# Nanobody variants against a Bacillales glutamyl-tRNA synthetase

The target, glutamyl-tRNA synthetase from Bacillales: MNFGAEIVEMSDLFFRAEVNYDEEAKEVLAGEQVPEVLNAFLAEIDKLEEFRADGIKAAVKAIQKGTGHKGQKLFMPIRAAATGQTHGPDLMLAMELIGREKVMERVQKLLG

The starting nanobody, numbered sequentially along its chain: QVQLQESGGGLVEAGGSLRLSCLGSGLVSSILIYGWFRQAPGKEREFVASIIVSSGRTNYADSVKGRFTISRDNAKNTVYLQMSSLKPEDTAVYYCAGKSRSGDPVWGQGTQVTVSS

Co-folded model of the target and the binder:
Amino acid sequence: MNFGAEIVEMSDLFFRAEVNYDEEAKEVLAGEQVPEVLNAFLAEIDKLEEFRADGIKAAVKAIQKGTGHKGQKLFMPIRAAATGQTHGPDLMLAMELIGREKVMERVQKLLG
Amino acid sequence: QVQLQESGGGLVEAGGSLRLSCLGSGLVSSILIYGWFRQAPGKEREFVASIIVSSGRTNYADSVKGRFTISRDNAKNTVYLQMSSLKPEDTAVYYCAGKSRSGDPVWGQGTQVTVSS
């Protein structure tokens, strides 16, 4: 039974115009490394020829190489920014289904 | 460049069955995921079911699990919603939606389903 949480269904994320951030996602997005990670992420996904899961995965690896951030400190800000949650299915496929324009818009709004 | 048209709605008795169709035209090959949504009078549109084109993976709202089945016929560019064990609470306008990699989702115009008790 799921108390006190209104869980945005993962399929609904692909059809929504707006993203809602849960409390865990807000905490992740407050991390000191987050602006660097998200700015690097925007740059990498903007230059992808096609916005597909494999390409997005390669973009995230390029961020790790370029910034030195890895693991959850790299991955969680991206998940929280794109989906509003800190958990869920395959993030790279989820972003492909959300779409480049919407993912970039969500990230840009967070960077302010 | 993609258009979706729902059909198959109507009046059905509680406990009955109905199959909705969503016919796609235009650049349907660009659609990565299809969804069915519904909207009852005075309520917000809510998610019912979805299907990922490449994998066939489906997802359902808890309220319809076990009663509704989403499926897709590649050859006909048609997505179906098989509804069974229908309840008066299922009464709504049902919308088909499709999402490509870019842009906003494409929505159909809707088909009315009315379940009488």
């Amino acid at each position: 039974m799921n108390f006190g949480a209104e869980i945005v269904e993962m399929s609904d994320l692909f059809f929504r115009a707006e993203v809602n951030y849960d409390e865990e996602a807000k905490e992740v997005l407050a991390g000191e490394q987050v602006p660097e990670v998200l700015n690097a992420f925007l740059a990498e996904i903007d230059k992808l020829e096609e916005f597909r899961a494999d390409g997005i995965k390669a973009a995230v690896k390029a961020i790790q190489k370029g910034t030195g951030h890895k693991g959850q400190k790299l991955f969680m800000p991206i998940r929280a920014a794109a989906t509003g949650q800190t958990h869920g299915p395959d993030l790279m496929l989820a972003m492909e289904l959300i779409g480049r324009e919407k993912v970039m818009e969500r990230v840009q709004k967070l960077l302010g | 460049q993609v258009q979706l048209q729902e059909s198959g709605g109507g009046l059905v008795e509680a406990g009955g069955s109905l199959r909705l169709s969503c016919l796609g035209s235009g650049l349907v090959s660009s659609i990565l995921i299809y969804g069915w949504f519904r909207q009852a009078p005075g309520k917000e549109r809510e998610f019912v079911a979805s299907i990922i084109v490449s994998s066939g993976r489906t997802n359902y709202a808890d309220s319809v699990k076990g009663r509704f089945t989403i499926s897709r016929d590649n050859a006909k560019n048609t997505v179906y919603l098989q509804m069974s064990s229908l309840k008066p609470e299922d009464t709504a306008v049902y919308y088909c939606a499709g999402k490509s990699r870019s842009g906003d989702p494409v929505w159909g115009q809707g088909t009315q389903v009315t379940v009488s008790s």

Every structure and binding outcome here comes from computation rather than experiment.

## K99R

What happens when K99 in CDR3 becomes arginine? By the model, the variant is less likely to bind, so the starting design remains the parent. The lysine rests against target F15 and hydrogen-bonds to the backbone of target I98, whereas the arginine variant cannot be placed reliably. Since the charge is preserved, the site may depend on lysine's size and shape.

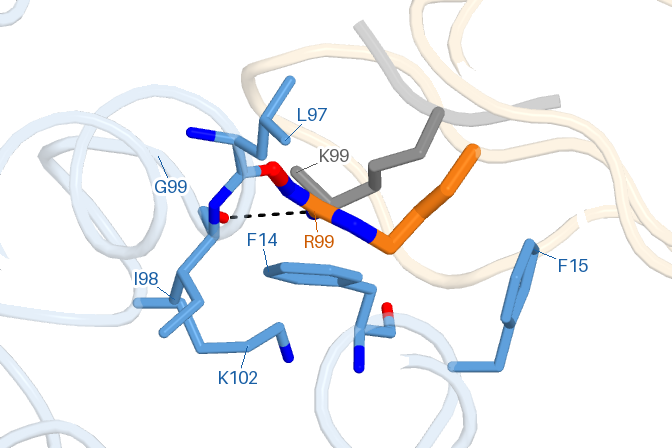
K99R near target F15 and I98, with the old side chain gray, the new one orange and target residues blue. Here and below, any dashes link polar atoms that lie close in one sampled model; the text follows the consensus of the predictions, so the two can differ.

## I33P

How does proline fare in place of CDR1 residue I33? The model rates this variant less likely to bind, and it is dropped. The isoleucine lies against a hydrophobic patch formed by target F14, F15 and L97. With proline, no dependable binding position emerges, perhaps because the side chain fills that patch poorly or its ring distorts the loop.

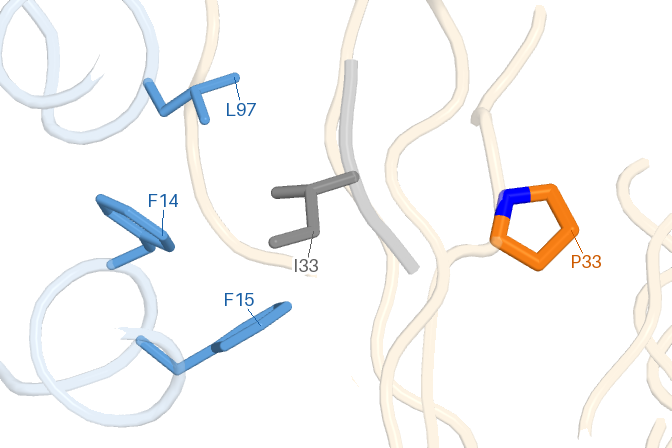
I33P laid onto the parent's pose, beside target F14, F15 and L97.

## P105A

And if P105 in CDR3 becomes alanine? Binding is less likely by the model, and the parent stands. The proline ring leans on target F15, while the alanine variant's placement is uncertain. Proline probably supplies both a fitted nonpolar surface and a restraint on the loop.

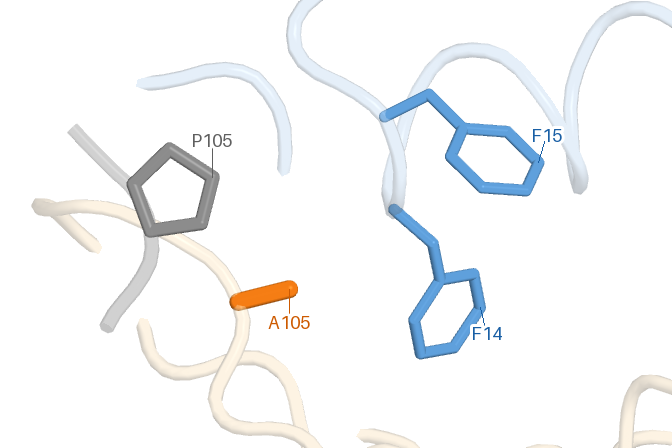
P105A beside target F14 and F15.

## G98R, K99Y, S100G and D104S

What do these four CDR3 mutations do together? They leave the nanobody less likely to bind, by the model, and none is kept. In the parent, G98 and S100 only graze target F15 and L97, respectively. K99 holds its hydrogen bond to target I98, and D104 forms a salt bridge with target K102. The variant has no trustworthy docking. Removing those charged side chains could be responsible, but the effects cannot be separated.

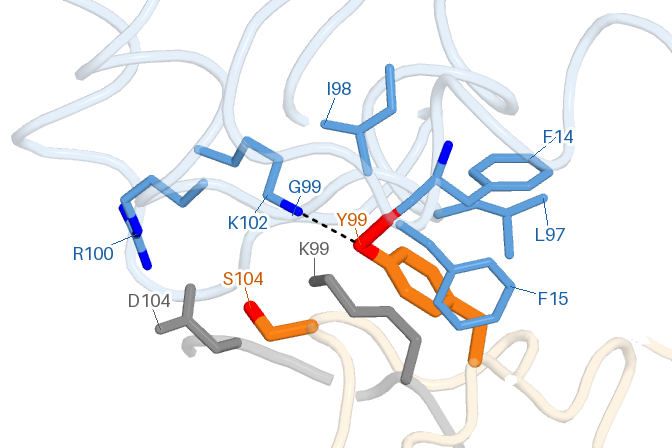
K99Y and D104S near target F15, I98 and K102.

## I33L, Y34F, G103S and P105T

What follows from these paired changes in CDR1 and CDR3? The prediction is a variant less likely to bind, so the parent is unchanged. Its I33 and P105 both meet target F15, while Y34 brushes that ring and G103 brushes target E101. The new complex is too uncertain to interpret. Although leucine and phenylalanine are conservative replacements, the set may disturb the fit around target F15.

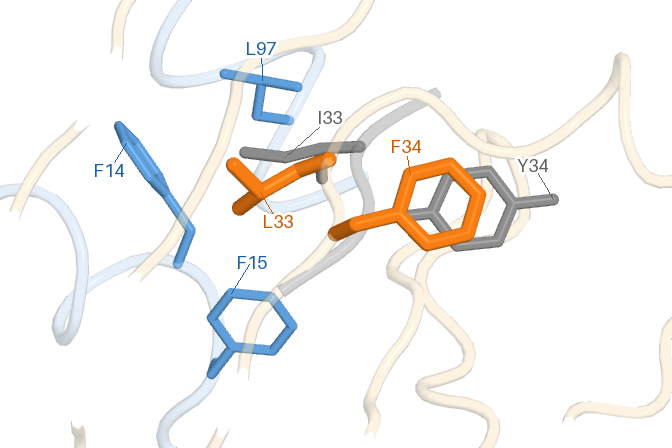
I33L and Y34F beside target F14, F15 and L97.

## G35S

What comes of giving position 35, in CDR1, a serine? The model finds it less likely to bind, and glycine stays. G35 makes only slight contact with target F15, yet the serine variant has no reliable fit. Glycine may matter for the room it leaves, which even a small side chain would reduce.

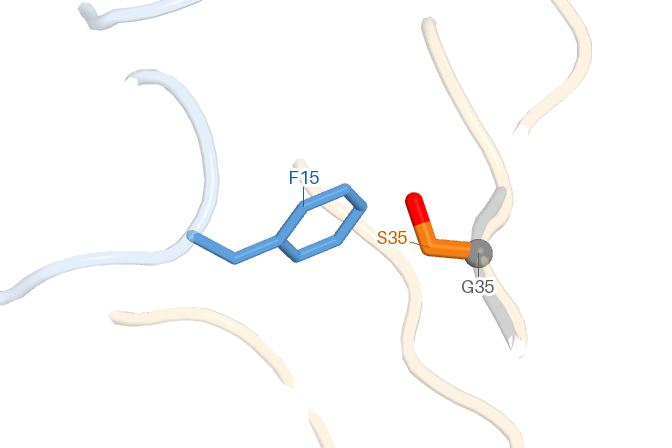
G35S laid onto the parent's pose, next to target F15.

## P105Y

How does tyrosine do at CDR3 position 105? This variant is predicted to be less likely to bind and is set aside. An aromatic ring could in principle replace the proline's contact with target F15, but the model settles on no clear arrangement. With both a smaller and a larger residue faring worse, proline's particular geometry seems important.

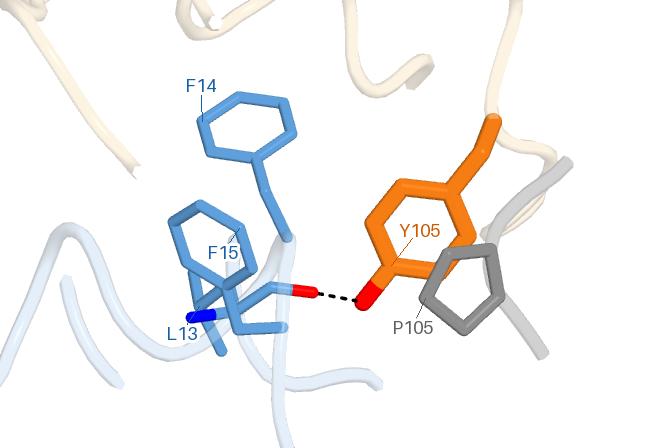
P105Y beside target L13, F14 and F15.

## L32Y, G35K, G103R and D104L

Where do these CDR1 and CDR3 mutations leave the nanobody? It is less likely to bind by the model, and the parent is retained. There, L32 lies against target E96 and L97, G35 and G103 skim target F15 and E101, and D104 pairs with target K102. The variant cannot be positioned with confidence. Crowding at the former glycines and removal of the salt bridge are both plausible causes.

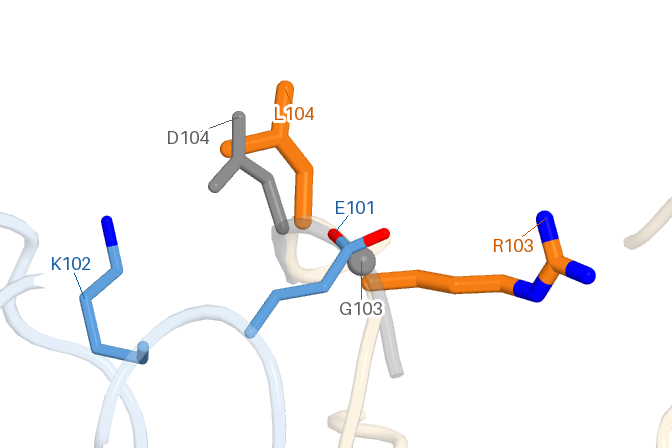
D104L and G103R laid onto the parent's pose, near target E101 and K102.

## L32R, Y34I, S100L and P105W

What is the effect of this set, again spanning CDR1 and CDR3? The computed verdict is less likely to bind, so none carries forward. The mutations replace L32's contacts with target E96 and L97, P105's contact with target F15, and the glancing contacts of Y34 and S100. No credible complex results. Losing the proline may be enough, given the single mutations there, though the others could contribute.

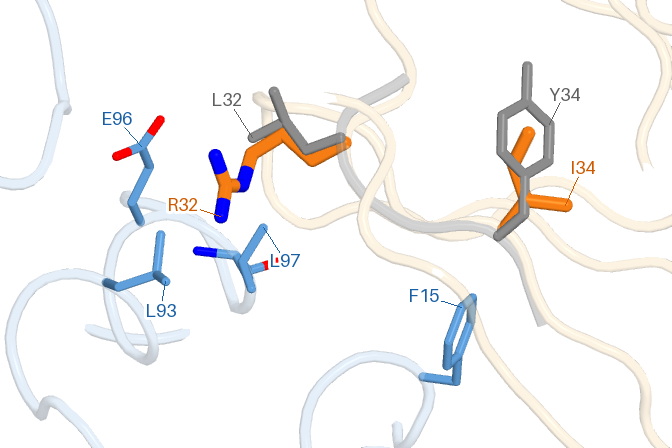
L32R and Y34I laid onto the parent's pose, near target F15, E96 and L97.

## N59H

What if N59 in CDR2 becomes histidine? The variant is about as likely to bind as the parent, by the model, and is not adopted. The asparagine hydrogen-bonds to target S11, whereas the histidine sits against target V8 and E9. Elsewhere, binder K99 loses its hydrogen bond to target I98, and binder R101 loses its hydrogen bond and packing with target F51. The new contacts may offset these losses.

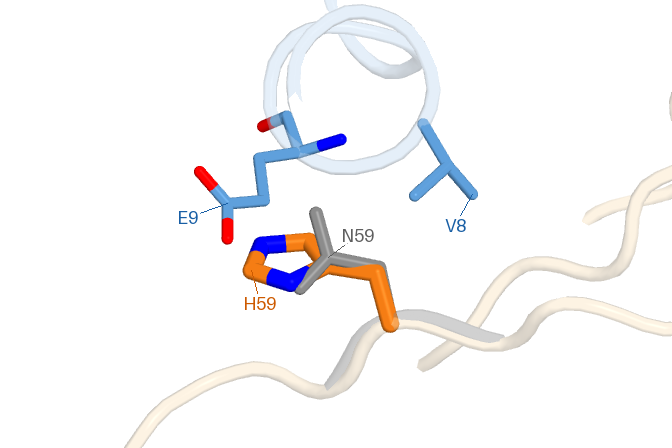
N59H near target V8 and E9, with the parent laid onto the variant's pose.

## L32I, G35Y, G98A and R101K

How does the nanobody respond to these changes in CDR1 and CDR3? By the model it becomes less likely to bind, and the parent holds. Binder R101 forms a salt bridge with target E96, hydrogen-bonds to the backbone of target F51, and lies against that residue and the like-charged target R52. L32 meets target E96 and L97, and both glycines border target F15. The variant's docking is unresolved. Lysine may not reproduce arginine's contacts, but filling the space beside target F15 could equally explain the result.

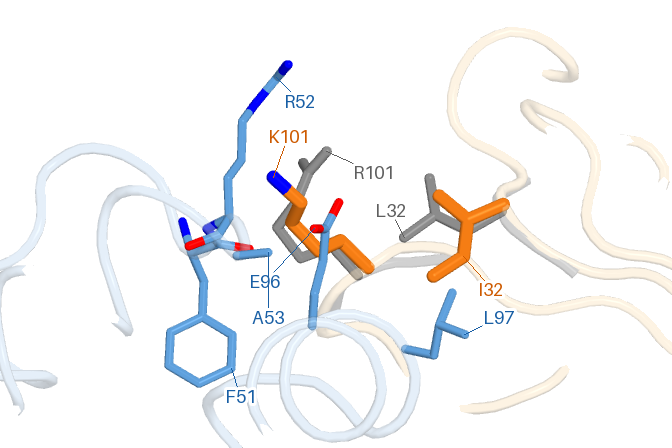
R101K and L32I laid onto the parent's pose, near target F51, R52, E96 and L97.

## K99D

What does reversing the charge at CDR3 position 99 do? It yields a variant the model considers less likely to bind, and lysine is kept. No firm placement is found. Aspartate is short and cannot donate lysine's hydrogen bond to the backbone of target I98. Because arginine also fares worse, reach and shape probably matter alongside charge.

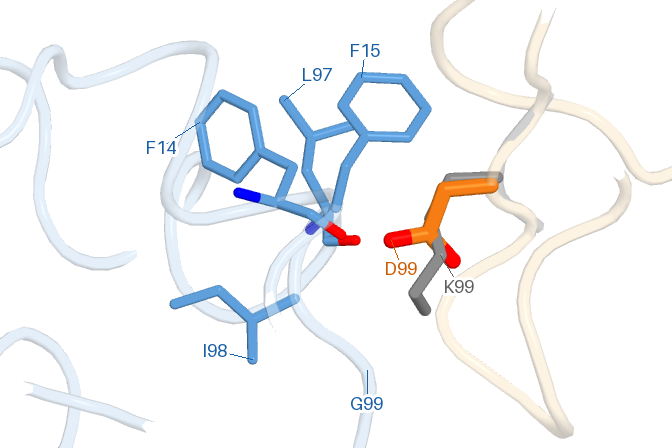
K99D laid onto the parent's pose, near target F15 and I98.

## L32A, S54R, S102N and G103D

What happens with these mutations across all three CDRs? The variant is far more likely to bind, by the model, and becomes the new parent.

Binder S102 has no steady contact, but N102 forms a backbone-to-backbone hydrogen bond with target I98, hydrogen-bonds to the backbone of target R100 and E101, and nestles against target G99 and E101. Asparagine's small amide suits such exposed backbone. A32 keeps only a light touch on target L97, and D103 grazes target K102 rather than E101. R54, replacing a serine with no lasting contact, comes close to the like-charged target R52.

The nanobody also shifts. Its R101 leaves target F51 and the charge of target R52 to rest on target L97, while its D104 and P105 gain contacts with target A17 and R16, respectively. N102 is a plausible source of the gain, but no variant isolates it.

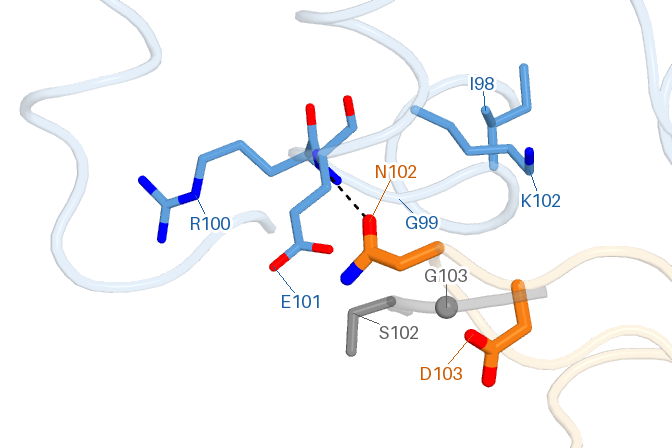
S102N and G103D beside target I98, G99, R100, E101 and K102.

## I33T, Y34W, I52T and R54Y

How does this parent take these CDR1 and CDR2 mutations? The result is far less likely to bind by the model and is discarded. In the parent, I33 meets target F14 and F15, I52 covers target L97, and Y34 skims target F15. The variant has no convincing orientation. Tyrosine removes R54's positive charge from beside target R52, but two threonines weaken the hydrophobic surface, which may cost more.

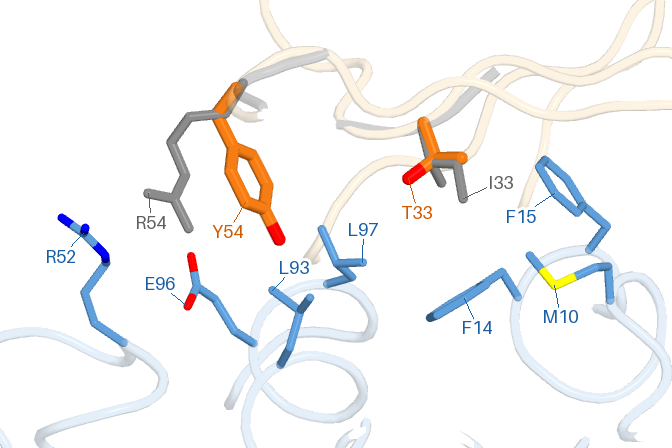
R54Y and I33T laid onto the parent's pose, near target F14, F15, R52 and L97.

## T58K, K99F, N102D and P105A

What about this combination in CDR2 and CDR3? The model judges it far less likely to bind, leaving the parent in place. T58 has no stable contact, but K99 and N102 hydrogen-bond to the target backbone, and P105 sits against target F15 and R16. The variant's position is indeterminate. Neither phenylalanine nor aspartate can donate a side-chain hydrogen bond, and P105A was already unfavorable alone in the starting design, so several causes may combine.

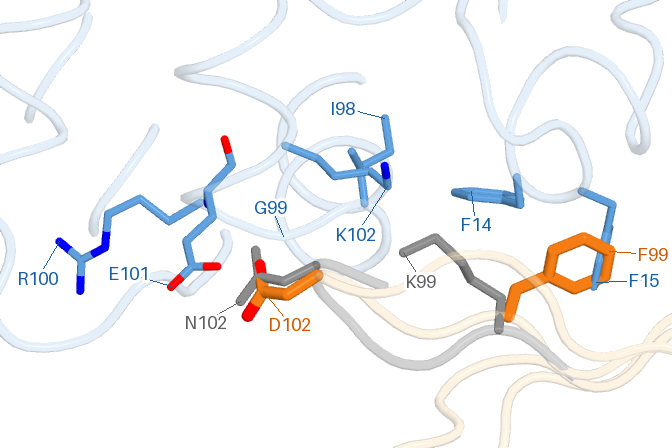
K99F and N102D laid onto the parent's pose, near target F15, I98, R100 and E101.

## S55L

What does leucine do in place of CDR2 residue S55? It makes the nanobody more likely to bind, by the model, and is kept. The serine has no consistent partner, whereas the leucine settles against target L93. Binder K99 loses its packing with target F15 but retains its hydrogen bond to target I98. The added hydrophobic contact probably outweighs that loss.

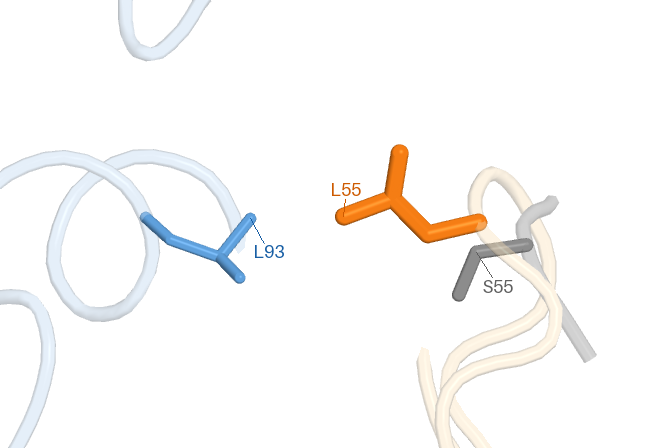
S55L next to target L93.

## The resulting nanobody

The best design carries L32A, S54R, S55L, S102N and G103D. It has a confidently modelled interface and is predicted to be far more likely to bind than the starting design.

Its sequence is: QVQLQESGGGLVEAGGSLRLSCLGSGLVSSIAIYGWFRQAPGKEREFVASIIVRLGRTNYADSVKGRFTISRDNAKNTVYLQMSSLKPEDTAVYYCAGKSRNDDPVWGQGTQVTVSS

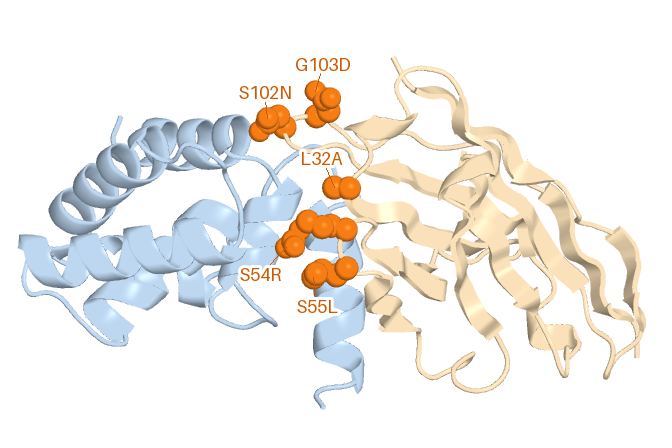
The final complex, with the target pale blue, the binder pale orange and side chains that differ from the start as orange spheres.

## What this target wants from a binder

The predictions favor close nonpolar packing around target F15, supplied by binder I33, F37, A97, P105 and W107. They also favor aliphatic side chains over target L93 and L97, supplied by binder I52 and L55. Framework residue F47 adds contact with target I7.

Along target I98 to K102, the modelled interface relies on hydrogen bonds to the backbone from binder K99 and N102, with binder R101 lying against target E96, L97 and G99. Complementary charges complete it: binder D104 pairs with target K102, binder R57 with target D90, and binder R54 with target E96, despite target R52 nearby.

The predictions argue against replacing binder K99 or P105, putting proline at position 33, or adding even a small side chain at G35. Polar replacements for binder I33 and I52 also look unfavorable, though that evidence comes only from a combined variant.